Biochemist: The target is a bacterial CinA family protein: MPLSPEERIKRALTGAGETLALAESCTGGLIASRITGVAGSSEYFDRGLVTYSQRAKAELLGVSGEIFRLYGEVSEECALAMARGLLERHGATVAASVTGIAGPGGGTPEKPVGTVWIAWGGPEGLTSELLSLSGDRAAVQARAAGEVLLRLAVFAEKRRRKG

The starting minibinder is: SELADDLLDTRSKVKSAGHSYKRAVKNAKIEYEEKKAAPGSGVTVKEAFIEMIRKIIKAPITLVENVIKALNQ

Structural biologist: Every structure and binding verdict here is computed, not measured.

Biochemist: Would R to A at binder position 23 strengthen the grip?

Structural biologist: No, the predicted grip is far weaker, so the working design remains the starting sequence. R23, on the binder's first helix, lies against target E77 and forms a salt bridge with it. Alanine has neither the reach nor the charge, which probably explains why no reliable complex emerges.

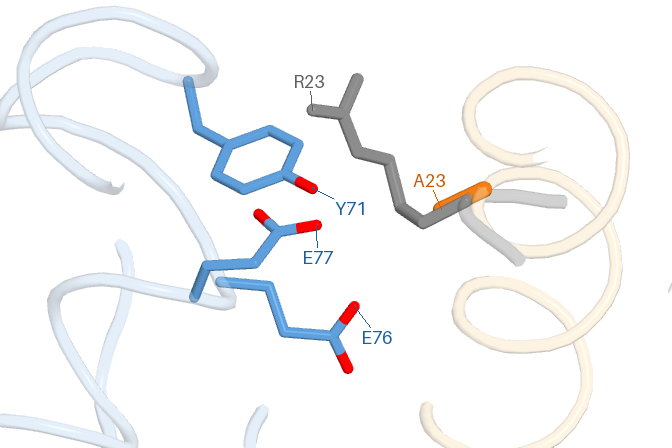
R to A at position 23, overlaid on the earlier pose near target Y71, E76 and E77, with old side chains gray, new ones orange and target residues blue. Here and below, any dashes link polar atoms that lie close in one sampled model; only those that persist from model to model count as bonds in the text.

Biochemist: Should I worry about D to M at position 6, D to E at 9 and R to K at 11?

Structural biologist: Yes, predicted binding worsens greatly, with no dependable pose. Binder D6 and D9 both pair with target K158, while binder R11 sits near the like-charged target R151. Methionine removes a charge and glutamate lengthens a side chain, but their effects can't be separated.

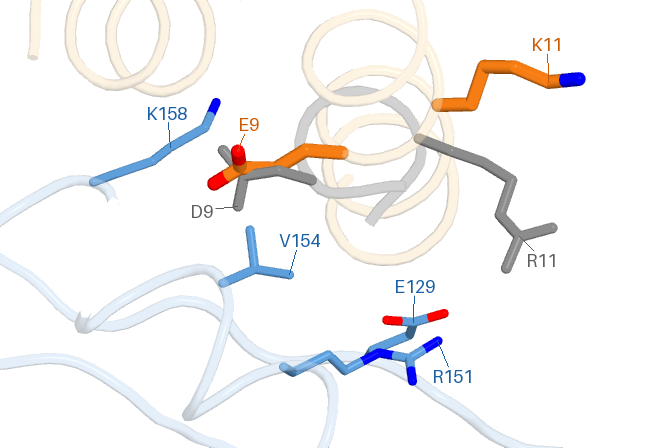
D to E at 9 and R to K at 11, overlaid on the earlier pose near target E129, R151, V154 and K158.

Biochemist: How does K to H at position 13, with E to I at 31 and E to Q at 34, fare?

Structural biologist: Far worse, with no convincing placement predicted. Binder K13 only grazes target T127, and binder E31 has no stable partner. Neutralizing binder E34 removes its charge pairing with target R69, though any of these mutations could be responsible.

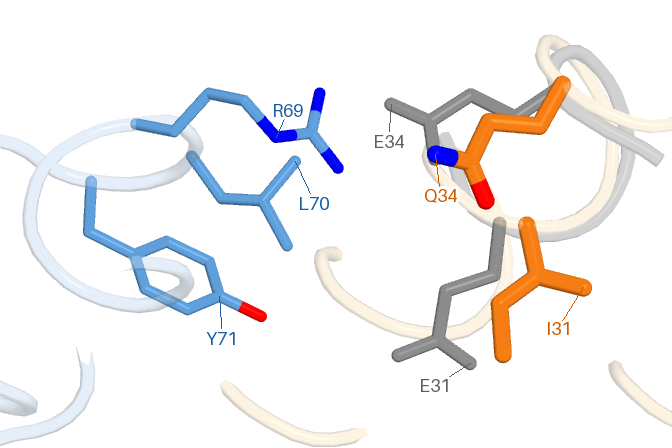
E to Q at 34 and E to I at 31, overlaid on the earlier pose near target R69, L70 and Y71.

Biochemist: Is binding better or worse with D to L at position 5, D to T at 9 and E to D at 34?

Structural biologist: Much worse in the prediction, and the pose becomes uncertain. Binder D5, D9 and E34 form salt bridges with target R8, K158 and R69, respectively. Removing the first two charges and shortening the third side chain may disrupt pairing at both ends of the helix.

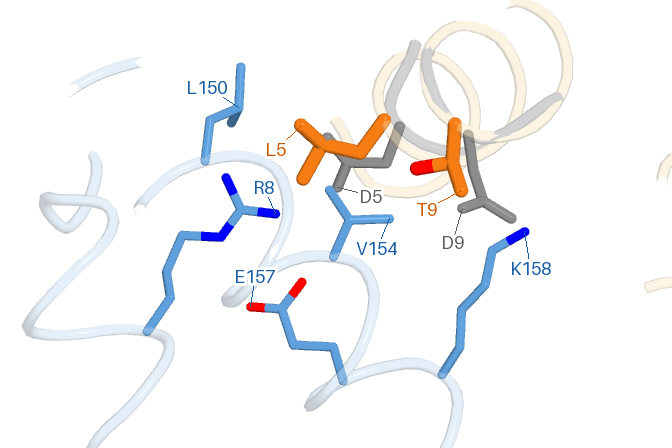
D to L at 5 and D to T at 9, overlaid on the earlier pose near target R8, V154 and K158.

Biochemist: Is S to V at position 12, with E to Q at 31 and E to R at 34, an upgrade?

Structural biologist: No, it's a large predicted downgrade, without a trustworthy pose. Binder S12 rests against target W120 and hydrogen-bonds to target E129 and R151, which valine's side chain cannot do. Arginine at binder position 34 might also repel target R69.

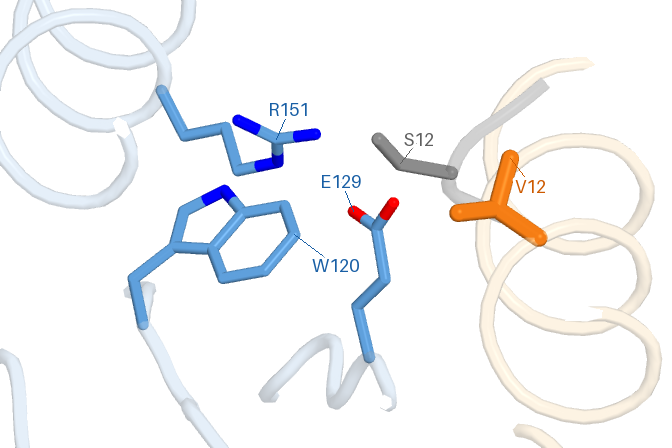
S to V at 12, overlaid on the earlier pose near target W120, E129 and R151.

Biochemist: Any penalty from S to D at position 12, K to Q at 15 and E to K at 31?

Structural biologist: Yes, a heavy predicted penalty, with no clear docking. Aspartate would put negative charge beside target E129 just as binder K15, its salt-bridge partner, turns neutral. That is a plausible cause, but untested alone. Nothing so far is carried forward.

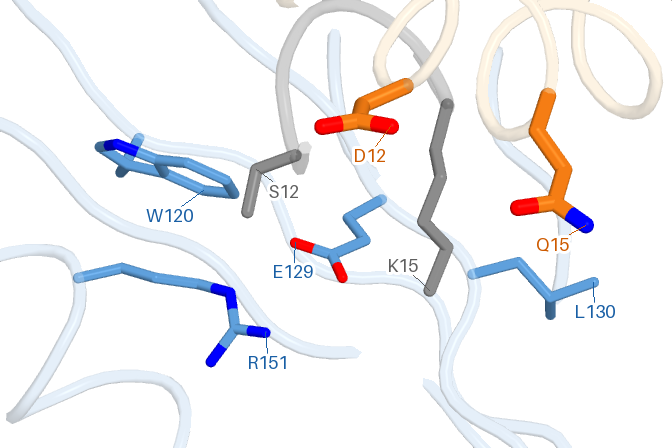
S to D at 12 and K to Q at 15, overlaid on the earlier pose near target W120, E129 and R151.

Biochemist: Would H to N at position 19 tighten the hold?

Structural biologist: Yes, predicted binding strengthens, and this becomes the working design. Binder H19 lies against target W117 and L130, whereas the smaller asparagine meets target E76. Binder S16 gains packing against target T127, although binder D9 loses its bridge to target K158 and binder N27 its packing with target Y71. Perhaps the smaller residue lets the helix settle more comfortably.

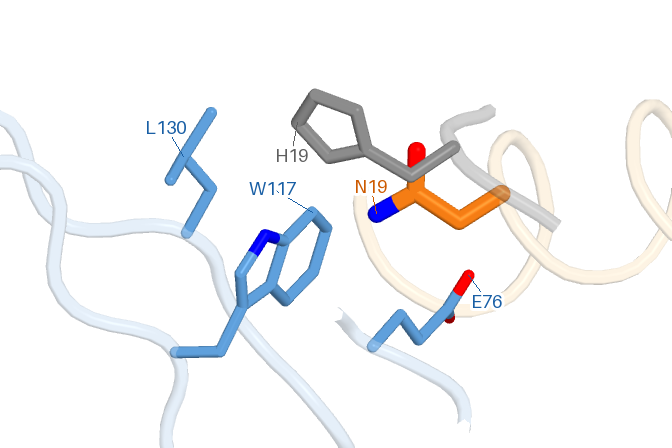
H to N at 19, with target E76, W117 and L130.

Biochemist: Might K to L at position 26 damage binding?

Structural biologist: Yes, binding is predicted to worsen, so lysine stays. Binder K26 lies against the target's Y71, while leucine hardly reaches it. A longer, positively charged side chain seems better suited to this tyrosine and its acidic surroundings.

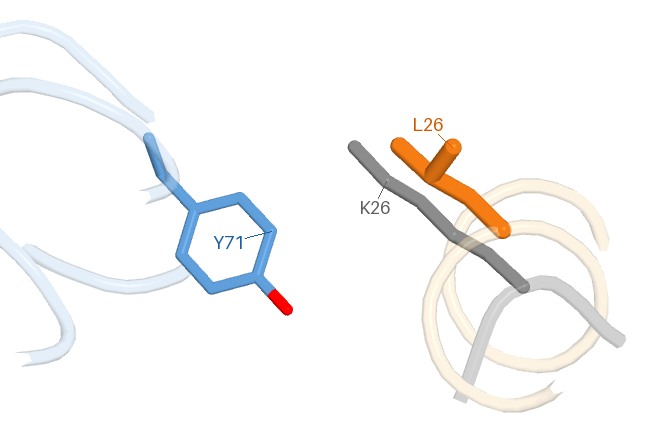
K to L at 26, with target Y71.

Biochemist: How does T to S at position 44 compare with the working design?

Structural biologist: About equally in the prediction, and it isn't kept. This position lies in a binder loop, where neither residue makes lasting contact with the target.

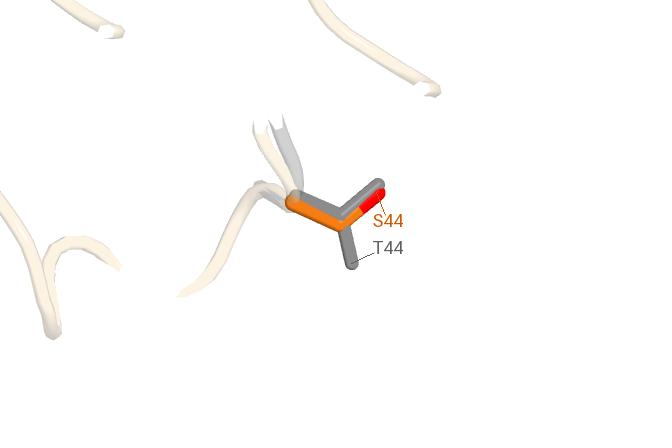
T to S at 44, with no target residue close enough to draw.

Biochemist: Does K to E at position 13 leave binding better or worse?

Structural biologist: Far worse, with no credible pose predicted, so it is dropped. Binder K13 merely brushes target T127, so the contacts don't explain this. Both replacements tried here reduce positive charge, which may matter to the binder's own helix or its overall electrostatics.

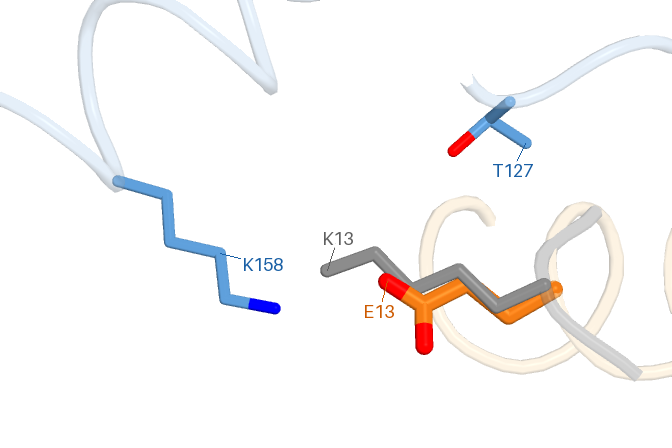
K to E at 13, with target T127 and K158.

Biochemist: Is K to R at position 26, with I to K at 30 and E to D at 31, an improvement?

Structural biologist: Yes, a predicted upgrade, and all three enter the working design. Binder R26 keeps the packing against target Y71, adding a hydrogen bond to it and a salt bridge to target E77. Where binder I30 only skimmed Y71, K30 pairs with target E66 and rests on target L70. Binder position 31 still has no steady partner.

Elsewhere, binder D9 regains its bridge to target K158, binder R23 packs against target E76, and binder N27 loses its hydrogen bond to Y71. Long positive side chains appear to suit this acidic patch.

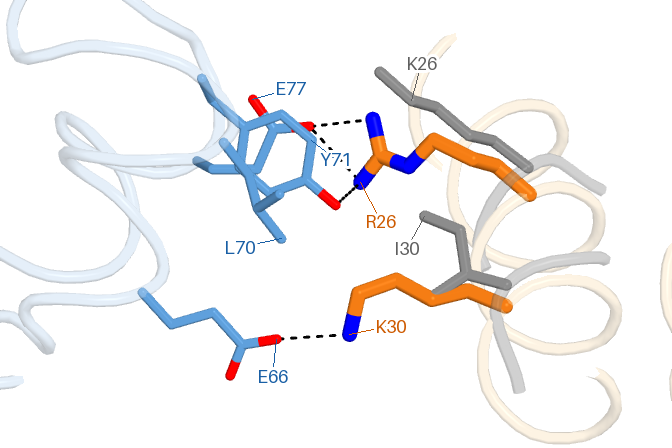
K to R at 26 and I to K at 30, with target E66, L70, Y71 and E77.

Biochemist: Any cost from D to E at position 9, S to N at 12 and R to K at 26?

Structural biologist: Yes, a large predicted cost, and no reliable pose. Binder D9 fits against target V154 and K158, and binder S12 against target W120, so larger residues may crowd these sites. The arginine engaging target Y71 and E77 goes too.

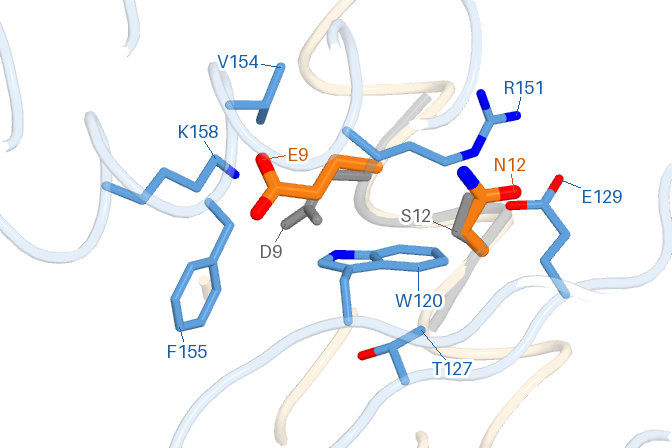
S to N at 12 and D to E at 9, overlaid on the earlier pose near target W120, E129, V154 and K158.

Biochemist: Would R to K at position 26 alone strengthen the grip?

Structural biologist: No, the predicted grip weakens, so arginine stays. Lysine keeps the charge but scarcely meets target Y71 and loses the bridge to target E77. Binder R23 also stops packing against target E76. This isolates a benefit of arginine, probably because its broad guanidinium group can engage tyrosine and glutamate together. The milder loss suggests that the mutations at 9 or 12 contribute to the previous step's result.

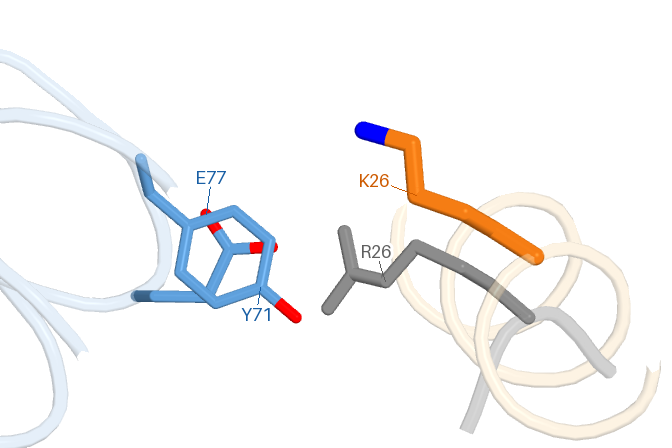
R to K at 26, with target Y71 and E77.

Biochemist: Should I be wary of N to D at position 27, A to S at 38 and Q to N at 73?

Structural biologist: No, they should enhance binding, and all join the working design. The binder's terminal N73 nestles against target K158, which glutamine only grazed. Binder position 27 still just brushes target Y71, loop position 38 remains without a partner, and binder K15 loses its bridge to target E129. The new packing may help, but no mutation can be credited individually.

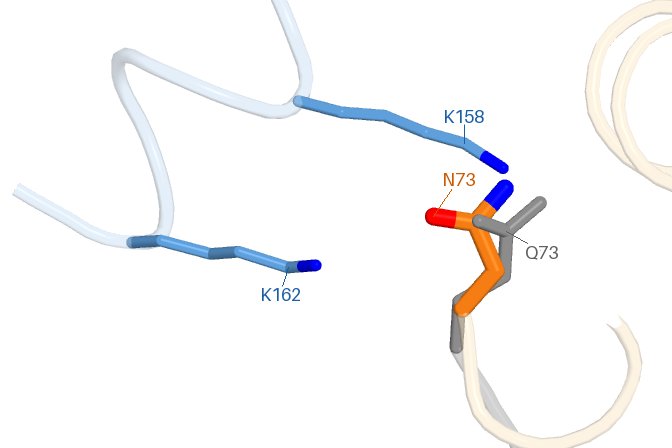
Q to N at 73, with target K158 and K162.

Biochemist: How does D to E at position 9, with S to I at 12 and R to K at 26, fare?

Structural biologist: Far worse, with no settled pose predicted. Isoleucine brings bulk beside target W120 and cannot keep serine's hydrogen bond to target E129. The longer acid near target K158 and the loss of binder R26 may add to the damage.

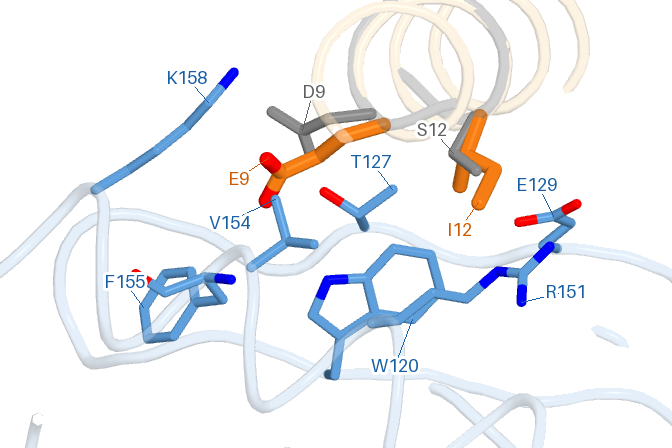
S to I at 12 and D to E at 9, overlaid on the earlier pose near target W120, E129, V154 and K158.

Biochemist: Better or worse with S to N at position 12, K to R at 15 and K to E at 30?

Structural biologist: Much worse in the prediction, again without convincing docking. Binder K15 hardly contacts target E129 by now, but reversing binder K30 sets an acid beside its former partner, target E66. Enlarging binder S12 may also crowd target W120.

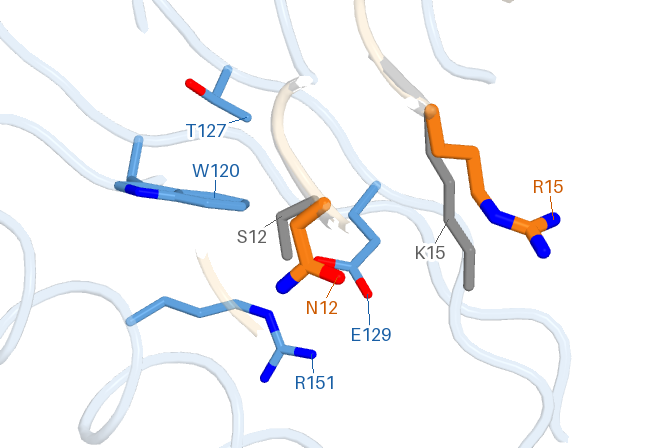
S to N at 12 and K to R at 15, overlaid on the earlier pose near target W120, E129 and R151.

Biochemist: Is E to D at position 2, with S to Q at 16 and R to E at 23, an upgrade?

Structural biologist: No, it's a steep predicted downgrade, with no dependable complex. Binder E2 only skims target R161. Binder S16, however, rests on target T127 and hydrogen-bonds to target S128, including its backbone, where glutamine may be too long. Reversing binder R23 probably repels target E76, its current salt-bridge partner, and neighboring E77.

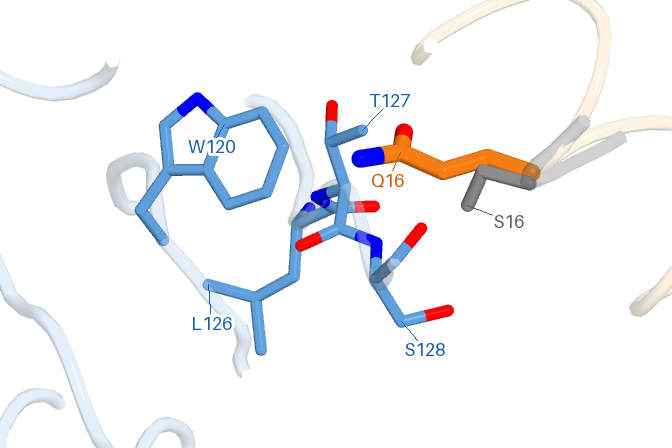
S to Q at 16, overlaid on the earlier pose near target W120, T127 and S128.

Biochemist: Which design is best overall, and what does this target want?

Structural biologist: The working design carrying N19, R26, D27, K30, D31, S38 and N73 has a confident modelled interface and far better predicted binding than the start: SELADDLLDTRSKVKSAGNSYKRAVRDAKKDYEEKKASPGSGVTVKEAFIEMIRKIIKAPITLVENVIKALNN

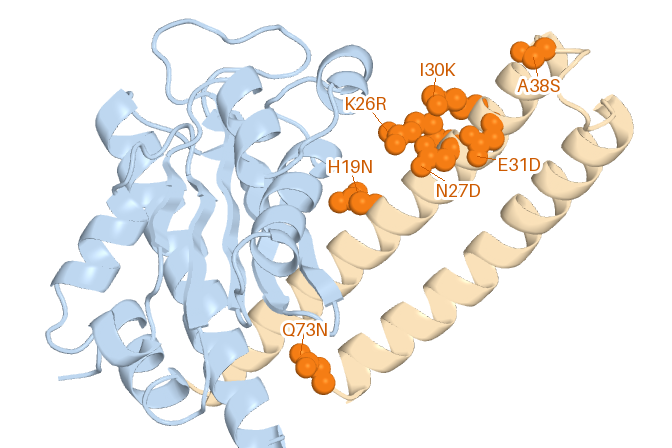
The final complex, with the target pale blue, the binder pale orange and side chains that differ from the start as orange spheres.

The predictions favor a binder whose first helix changes character along its length. Early on, acidic D5, D6 and D9 meet target R8 and K158, while binder L8 packs against target L150 and R151. In the middle, small polar S12 and S16 hydrogen-bond to the target strand at E129 and S128, and binder N19 does better than histidine. Further along, long positive R23, R26 and K30 meet target E76, E77 and E66, with arginine preferred at 26 beside target Y71.

The predictions argue against alanine at binder position 23, lysine or leucine at 26, and glutamate at 13. They also discourage enlarging binder positions 12 or 16, altering D9, and placing acids at 23 or 30, though that evidence comes only from combined mutations.